Client: The target is an NAD(P)-binding domain-containing protein, with this sequence: MKYAVTAGTGRFGERAILKLVTLVPFYDIVVIARDTEKAKKMFPAGLEIRQGDYNDEKSMEKAFKDIDRVLFVSSQPDPKHPRLDQHQKVVTAAAKAGVKFIAYTSFPHANVSEAPLAQDHRKTEKMIIDARLPHAFLRNNWYLENEMDLIKQVVNGSPLIDASGDETVGWAEEIYYAEGAARVLSMIETTPLEVYEFHGAQHTYHELAKAIHEVTGKDFPVKSVDLAEYQADLEQEKLPADVIAFKVAIQKLIRSGALNERIGKSAVKFGMSHEEILKNNTENENALENVLGQPLPSLSDQVKDLLTKKPKYLI

The starting minibinder is: MTEEERKAILKIIQSLFRAMVNFQENADYFSPEDVEKARKAYFSITGDLWALLKSSGDDDFFDDD

Modelled complex:
């Protein structure tokens, strides 16, 4: 049985590989990376490293030679190479190489979500289905690390400013999502689900502010504002225009409820029946913890991890 | 080397991978400098064992691209 992790020198891929070495024999693992010299420095000898570039379908097909199960880590946006073109090349290469199972890092409710970030993931999920590849879609909620700039600014005396409209976010540290991916990839004794809605416990930005206070002892204002005021506040901070646009787009996405998995709210937005709501909430509320086989740390403990921790992995 | 010796070396390397991950999960007790020293030691030991395995002339795990 051979397992491959794509984008193996990225943060998600690295964390998934380091967990995977505890779950399966190290000689059954293949690290796929565009920069193999970087990969050789990141991992001990004995892990097989193959070159693979999402922009080069033939390189990916060669990298997938004799691979049974692939963790496909979604690519970063690239103005020169559209994400969907890269993803189509990877999926085509996996199908041509005879890959038997693909786990793909997707977005919450990608099949029905109208969030702008969901669109590429929905289309990639369709590519995998159309290729007849057996799969698990790992629909990851928000990484707590995505809030790191906000957390640092607040610890340094800035107010916590959000435009979320009190919508919740399923924050968990990236390492827990990556461990979930590794565990699903290693499921050869059981059949994995076709879809996992992975998320941490649902919290508001007010609850995140409380967690930061509990960890640091710092008192700071919390300002919950509309999107227009949020943008104006960022412009006063003299941030680059592309940074402002990204931060506003993320708050707009959160405000739309795209990350909210709290009982009934996301399902009502997507038109689910009462039975579907109950099943969805039960499965989604515990999906990541069920795969991990243990509860996630509290939001406060995870904030503490980010503020005080050395990396929880070798690299 | 014998097949039994080869399997024993593979088990030792596997145990070292698990130990490296477990050490990293408990790195809070150590300075960043000491964590880096430990990382380098784990890399050196696994590298030496892997080189020994490859020098035996058995290519079953080295056949790639």
């Amino acid at each position: 049985m051979k397992y491959a992790v794509t984008a193996g020198t990225g943060r998600f891929g690295e964390r998934a590989i380091l967990k995977l070495v505890t779950l399966v024999p190290f000689y059954d693992i293949v690290v796929i990376a565009r920069d193999t010299e970087k990969a050789k420095k990141m991992f001990p000898a004995g892990l097989e490293i193959r070159q693979g570039d999402y922009n080069d379908e033939k390189s990916m097909e060669k990298a997938f030679k004799d691979i049974d199960r692939v963790l496909f880590v979604s690519s970063q946006p690239d103005p020169k190479h559209p994400r969907l073109d890269q993803h189509q090349k990877v999926v085509t290469a996996a199908a041509k190489a005879g890959v038997k199972f693909i786990a793909y890092t997707s977005f919450p409710h990608a099949n029905v979500s109208e969030a702008p970030l969901a669109q590429d993931h929905r289309k990639t999920e369709k590519m995998i289905i159309d290729a007849r590849l057996p799969h698990a879609f790992l629909r990851n909620n928000w990484y707590l690390e995505n809030e790191m700039d906000l957390i640092k600014q607040v610890v340094n005396g800035s107010p916590l400013i959000d435009a979320s409209g009190d919508e919740t976010v399923g924050w968990a540290e990236e390492i827990y999502y990556a461990e979930g991916a590794a565990r699903v990839l290693s499921m050869i004794e059981t059949t994995p689900l076709e879809v996992y809605e992975f998320h941490g416990a649902q919290h508001t930005y007010h609850e995140l502010a409380k967690a930061i206070h509990e960890v640091t002892g710092k008192d700071f204002p919390v300002k919950s504002v509309d999107l227009a005021e949020y943008q104006a506040d960022l412009e006063q901070e003299k941030l680059p225009a592309d940074v402002i646009a990204f931060k506003v787009a993320i708050q707009k996405l959160i405000r739309s409820g795209a990350l909210n998995e709290r009982i009934g709210k996301s399902a009502v937005k997507f038109g689910m029946s009462h039975e579907e709501i109950l099943k969805n909430n039960t499965e989604n509320e515990n999906a990541l913890e069920n795969v991990l086989g243990q509860p996630l740390p509290s939001l406060s403990d995870q904030v503490k991890d980010l503020l005080t921790k050395k990396p929880k992995y070798l690299i | 080397m014998t097949e039994e010796e080869r399997k024993a070396i593979l088990k030792i390397i596997q145990s070292l991978f698990r130990a490296m991950v477990n050490f990293q999960e408990n790195a809070d007790y150590f300075s960043p400098e000491d964590v880096e020293k430990a990382r380098k030691a784990y890399f050196s030991i696994t590298g030496d064992l892997w080189a020994l395995l490859k020098s035996s002339g058995d290519d079953d795990f080295f056949d790639d691209d």

Consultant: Structures and binding changes here are computed rather than measured, and reflect how a prediction model judges each variant's interface.

Client: What happens with M20I and Q24D, both in the binder's first helix?

Consultant: The calculation is indifferent to this mutant, so the starting design stays. Isoleucine rests against the target's P44 and L314 as methionine does. The shorter D24 gives up glutamine's hydrogen bonds to the backbone of target P311 and Y313, touching only L314, which binder F43 now reaches too. Those bonds seem dispensable here.

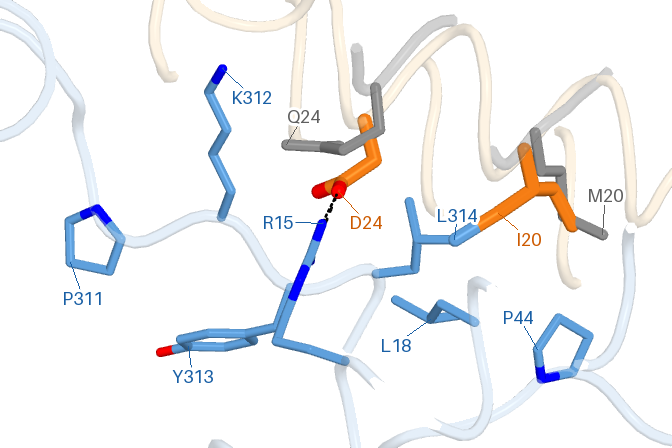
Q24D and M20I near target P44, P311, Y313 and L314, with old side chains gray, new ones orange and target residues blue. Throughout, dashed lines are the polar contacts of just the one model drawn; the text goes by what most predictions agree on, which may be fewer bonds.

Client: How about F17M in the first helix, with G47A in the second?

Consultant: The pair is favored by the calculation and becomes the best design so far. M17 keeps phenylalanine's contacts with target V21, F26, P44 and L47 and adds G46, although binder F43 loses target I315. Position 47 only grazes target A45 either way. Flexible methionine may fit this nonpolar patch better, and alanine may steady the helix, but their effects can't be separated.

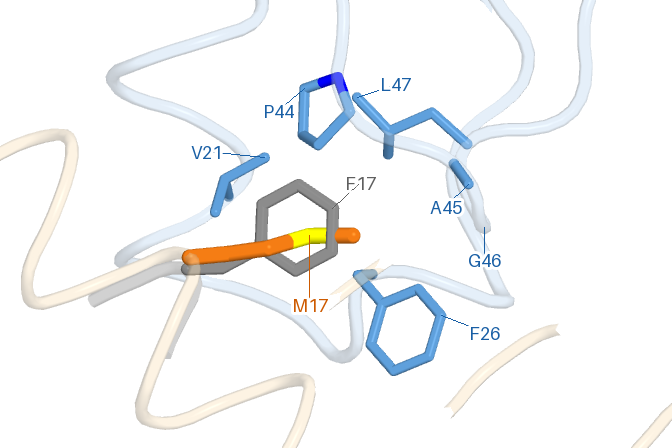
F17M among target V21, F26, P44, G46 and L47.

Client: Building on that, what do Q14M and E25S do in the first helix?

Consultant: They are strongly disfavored, and the model can no longer place the binder reliably. Q14 hydrogen-bonds to the backbone of target V21 and F26 while lying against P25 and F26, and methionine has no amide to make those bonds. Serine also cannot keep E25's salt bridge to target K19. Either loss could matter.

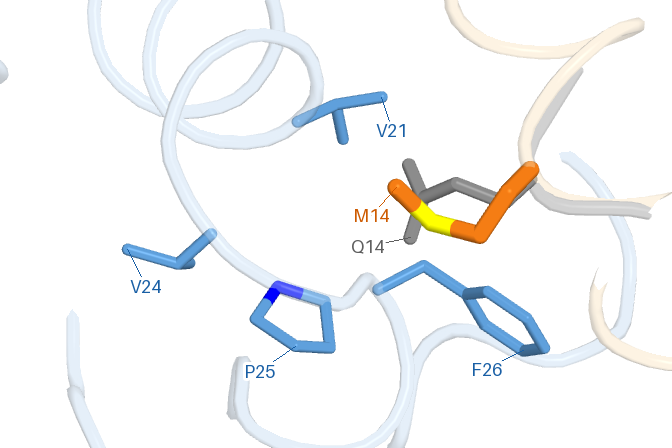
Q14M beside target V21, P25 and F26, with the mutant laid onto the earlier design's pose.

Client: And T46I in the second helix, with D63S in the third?

Consultant: The calculation favors this mutant, so both mutations join F17M and G47A in the best design so far. Threonine only brushes target P44 and A45, whereas isoleucine sits against P44, plausibly because an all-hydrocarbon side chain suits the proline ring. Binder D28 also gains a hydrogen bond to the backbone of target K310. Position 63 has no lasting target contact before or after, though it could contribute indirectly.

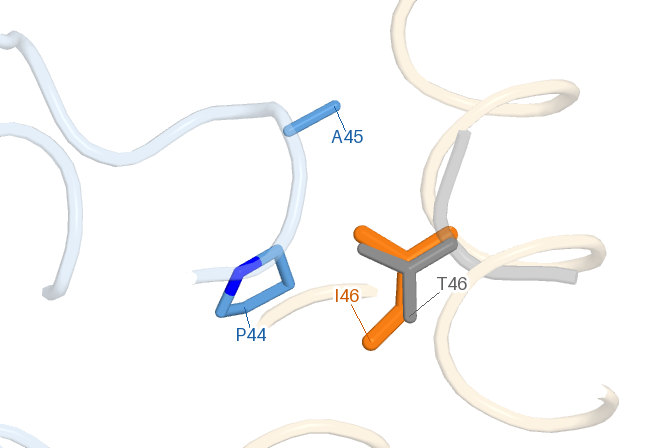
T46I next to target P44 and A45.

Client: What about E25D, with F62L in the third helix?

Consultant: There is no real change, and neither is kept. E25 by now only skims target K312, while D25 forms a salt bridge with target K19 and a hydrogen bond to Y313. However, binder M17 loses target G46 and binder D28 loses its bond to K310, so gains and losses may cancel. Neither residue at 62 engages the target steadily.

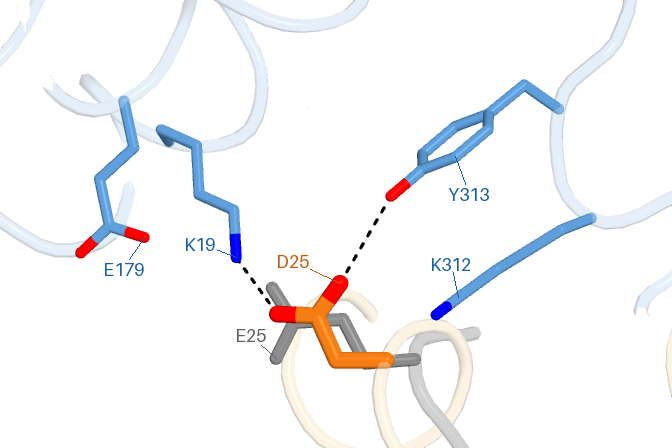
E25D with target K19, K312 and Y313.

Client: How do S15G and R18L fare in the first helix?

Consultant: The calculation rates them about level with the best design so far, which stands. Position 15 has no consistent partner either way. Arginine at 18 hardly reaches target V21 and T22, and leucine settles against T22, while binder P32 loses target K310. That extra nonpolar contact brings no net predicted benefit.

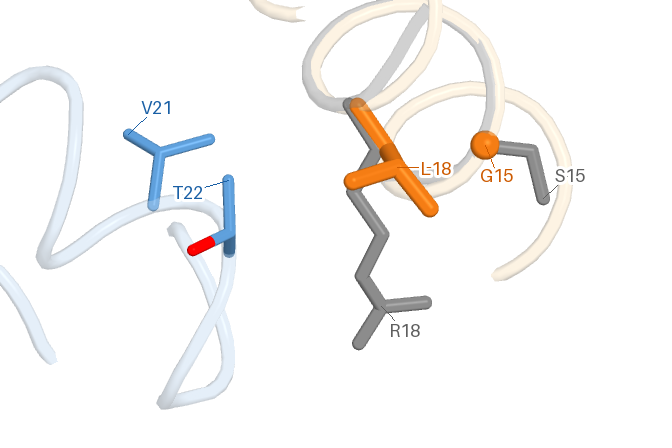
R18L and S15G, with target V21 and T22.

Client: Suppose R18L is paired with E25D instead?

Consultant: That combination is heavily disfavored. The binder adopts a different pose, with its L18 against the target's own L18 and its D25 in a salt bridge with target R15, replacing the faint contacts of the old residues. Each mutation is tolerated with another partner, and the contacts don't explain why they clash. Tolerated changes evidently need not combine safely.

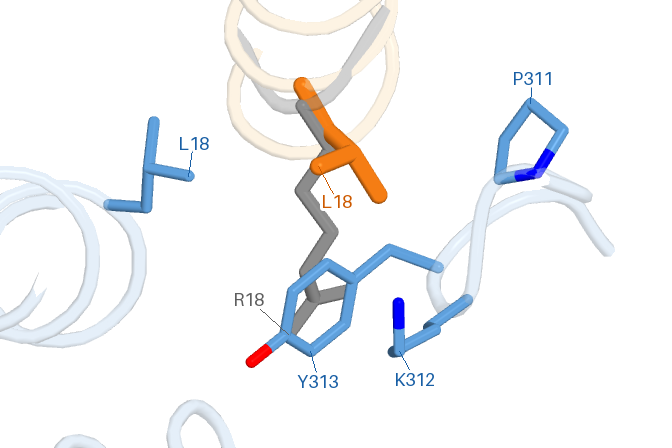
R18L with target L18, P311, K312 and Y313, the old binder laid onto the new pose.

Client: What of Q24K together with F62L?

Consultant: The calculation disfavors it by a wide margin, and the binder again docks differently. Q24 lies against target Y313, but K24 only grazes target L23, and position 62 still has no stable contact. Since F62L is tolerated alongside E25D, lysine is the likelier cause, perhaps because its positive charge suits the target's lysine-rich tail poorly.

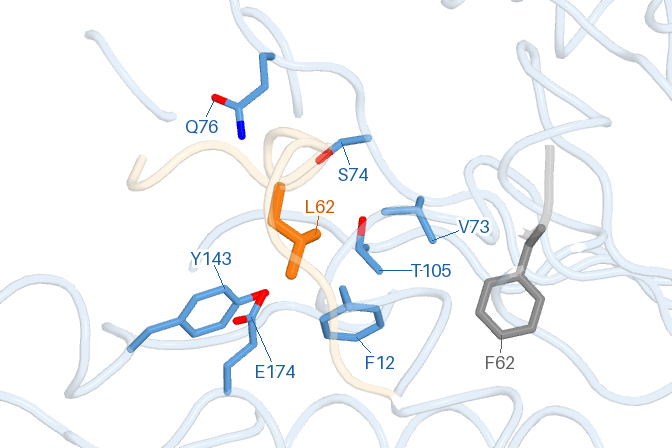
F62L with target F12, V73, Y143 and nearby residues, the old binder laid onto the new pose.

Client: How about F30M, in the loop after the first helix, and R39H in the second helix?

Consultant: This mutant is sharply disfavored, with no dependable pose. F30 hydrogen-bonds to target K310 through its own backbone, which methionine could also do, and R39 only brushes target Y313, L314 and I315. These contacts don't account for so large a drop, though the old side chains might support the binder's shape.

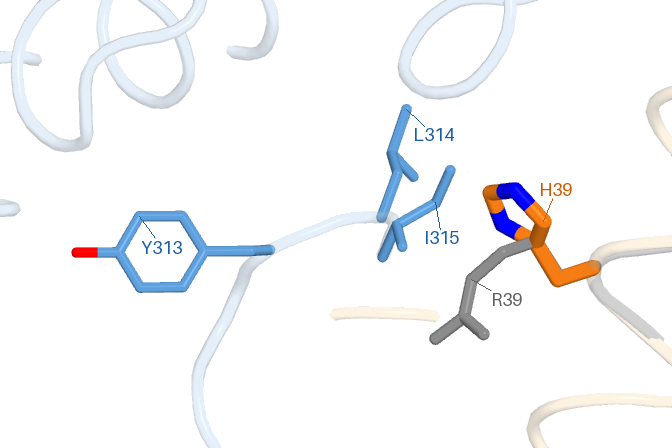
R39H near target Y313, L314 and I315, with the mutant laid onto the earlier design's pose.

Client: What do Q14V and M20W do?

Consultant: Together they are strongly disfavored, and the binder's placement becomes uncertain. Valine cannot make Q14's hydrogen bonds to the backbone of target V21 and F26, and tryptophan may be too bulky where M20 meets target P44. The first explanation fits the Q14M result, but neither mutation is isolated.

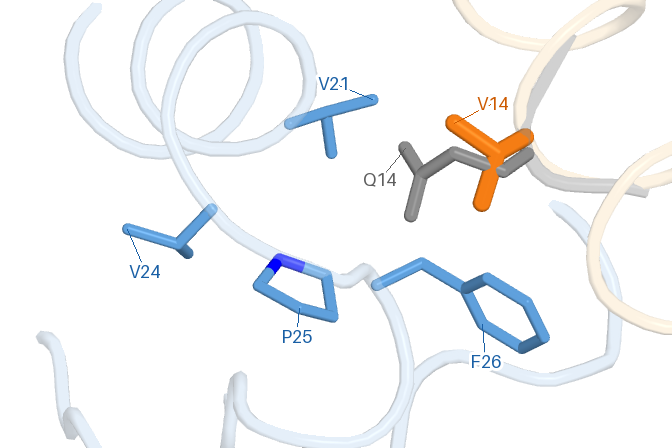
Q14V by target V21, P25 and F26, with the mutant laid onto the earlier design's pose.

Client: And F43V with I46W, both in the second helix?

Consultant: The calculation comes down heavily against them. Binder F43 covers target M42, F43 and P44, whereas the smaller valine reaches only I315. W46 keeps isoleucine's contact with target P44 and adds F26 and A45, including a hydrogen bond to the A45 backbone, and binder Q24 gains target K312. Yet binder M17, M20 and D28 lose their links to target G46, P44 and K310, respectively. A large residue's new contacts apparently need not repay disrupted packing around it.

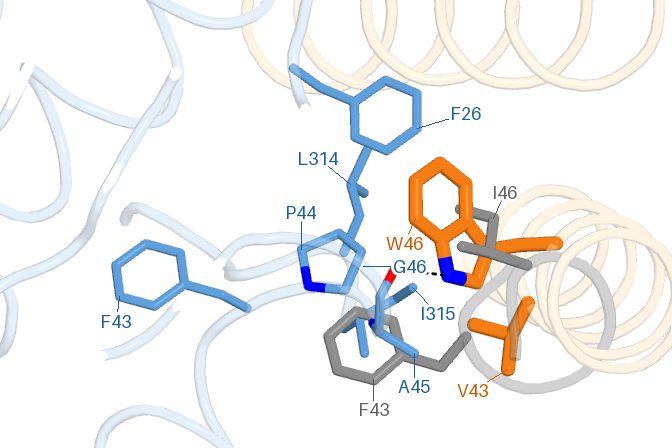
F43V and I46W with target F26, F43, P44, A45 and I315.

Client: What about I13L in the first helix and A47I in the second?

Consultant: They are markedly disfavored, leaving no trustworthy pose. I13 rests on target F26, and leucine's different branching may fit that ring less well. A47 just touches target A45, and the larger isoleucine could crowd a spot that accepts glycine or alanine. Both explanations are conjecture.

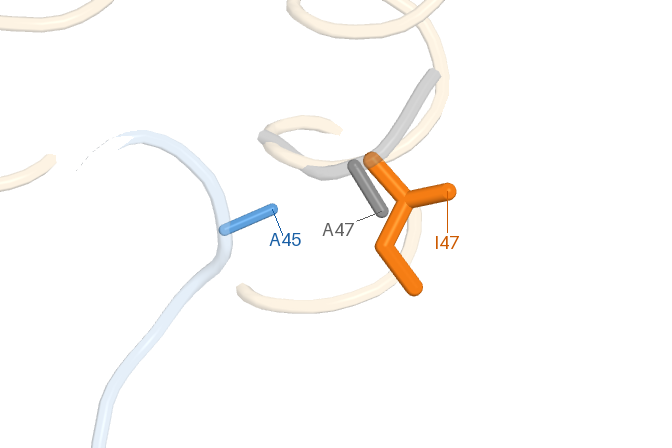
A47I beside target A45, with the mutant laid onto the earlier design's pose.

Client: How does the pairing of E25N and R39F come out?

Consultant: It is disfavored by a large margin, with the binder in another pose. E25 and R39 only skim the target's tail, at K312 and Y313 to I315, and neither replacement finds a steady partner. So little lost contact hardly explains the result. As with R39H, removing arginine may matter, perhaps through charge or the binder's own structure.

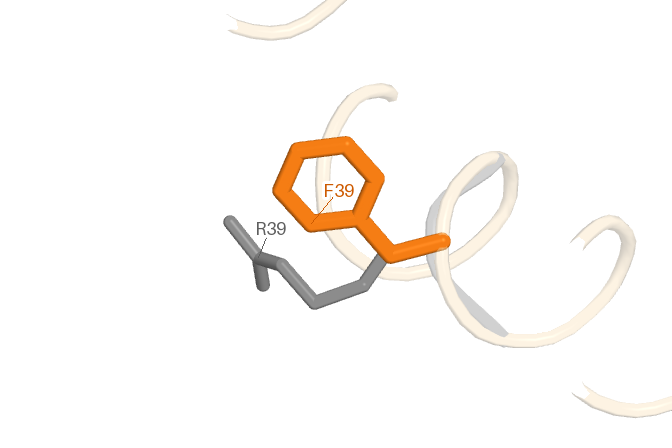
R39F, with the old binder laid onto the new pose and no target residue close enough to draw.

Client: What happens with Q14W and Q24E?

Consultant: The calculation strongly disfavors this mutant and settles on no reliable pose. Tryptophan puts a large ring where glutamine's amide bonds to the backbone of target V21 and F26. Glutamate adds a negative charge where Q24 meets target Y313. Because aspartate at 24 is tolerated in the starting design, suspicion falls more on position 14.

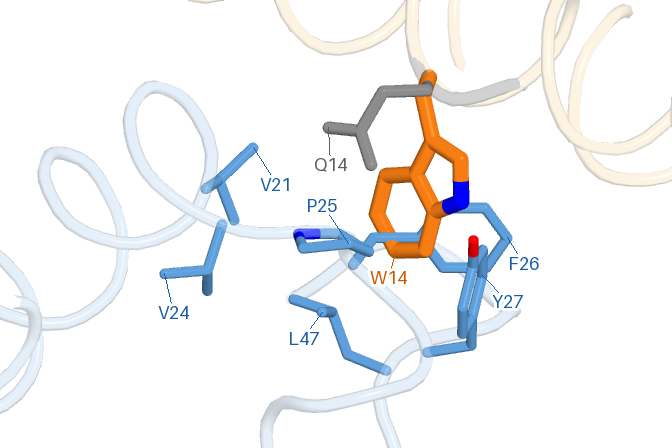
Q14W among target V21, P25, F26 and Y27, with the mutant laid onto the earlier design's pose.

Client: And Q14H, with M17F restoring the original phenylalanine?

Consultant: This is also heavily disfavored. The pose shifts, and H14 touches target F26 without glutamine's backbone hydrogen bonds or its P25 contact. F17 retains target V21, F26, P44 and L47 but not G46, and binder D28 and P32 both let go of target K310. Phenylalanine works in the starting design, so histidine is probably the larger problem: even a polar ring seems a poor substitute for the amide.

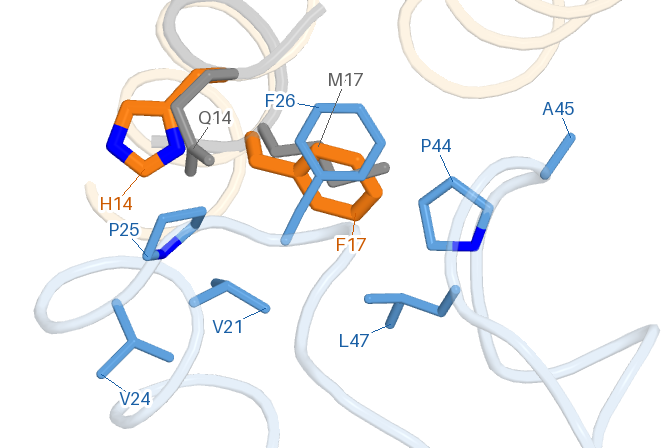
M17F and Q14H with target V21, P25, F26, P44 and L47.

Client: What about M17I with F62I?

Consultant: The calculation disfavors them severely, and no convincing pose emerges. M17 spans target V21, F26, P44, G46 and L47, and isoleucine, which branches close to the backbone, may lack the reach of methionine or phenylalanine. F62 has no steady target contact, though a change there could affect the binder's fold.

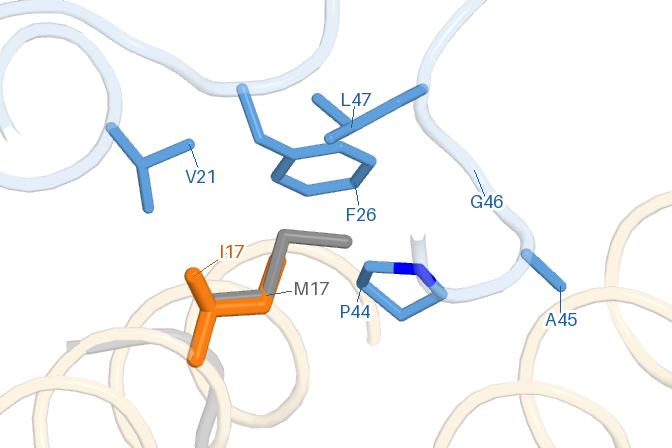
M17I among target V21, F26, P44, G46 and L47, with the mutant laid onto the earlier design's pose.

Client: How do L10F in the first helix and I46V in the second fare?

Consultant: They are strongly disfavored, with the binder's position unresolved. L10 nestles against target F26 and Y27, where a rigid ring may not fit, and valine shortens the side chain that meets target P44. The similarly sized threonine at 46 still allows a pose in earlier designs, which points tentatively to L10F.

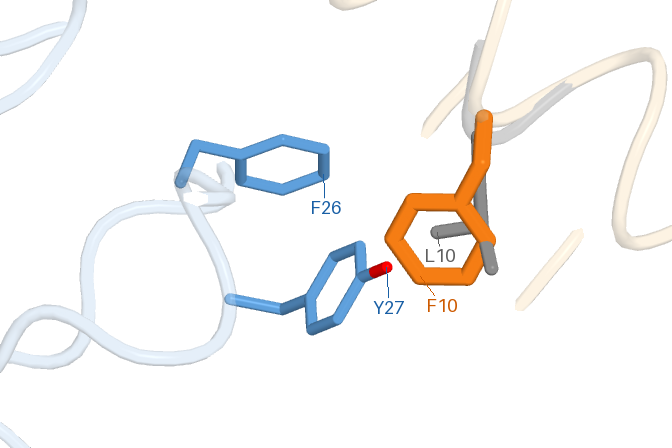
L10F against target F26 and Y27, with the mutant laid onto the earlier design's pose.

Client: Which design is best overall?

Consultant: The one carrying F17M, T46I, G47A and D63S, which is favored over the start and has a confidently predicted interface: MTEEERKAILKIIQSLMRAMVNFQENADYFSPEDVEKARKAYFSIIADLWALLKSSGDDDFFSDD

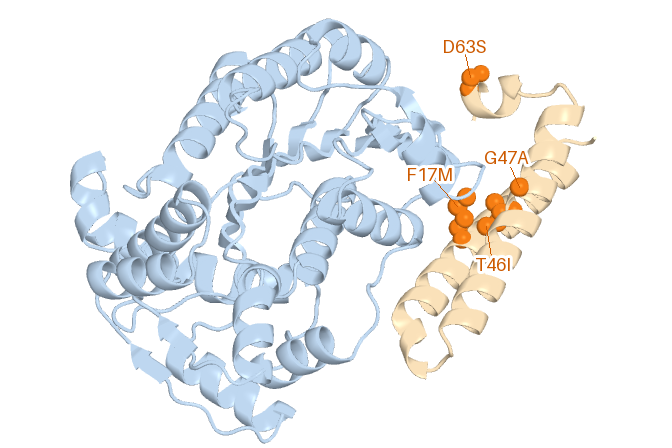
The final complex, with the target pale blue, the binder pale orange and side chains that differ from the start as orange spheres.

Client: So what does this target want from a binder?

Consultant: The predictions favor close nonpolar packing around two target features, F26 and the loop containing P44. Binder L10, I13 and aromatic W50 surround F26, while M20, aromatic F43 and I46 meet P44. A long hydrophobic residue at 17 bridges the two, with methionine in the best design and a small alanine at 47. Glutamine at 14 appears to be the polar anchor, bonding to the target's backbone, and every mutant replacing it is strongly disfavored. At the edge, binder D28, F30 and P32 hold the target's tail around K310.

The predictions argue against added bulk at binder positions 10, 20, 46 and 47, isoleucine at 17, a small residue at 43, lysine at 24, replacing R39, and combining R18L with E25D. Since all mutations come in pairs, the advice for any single position remains an inference.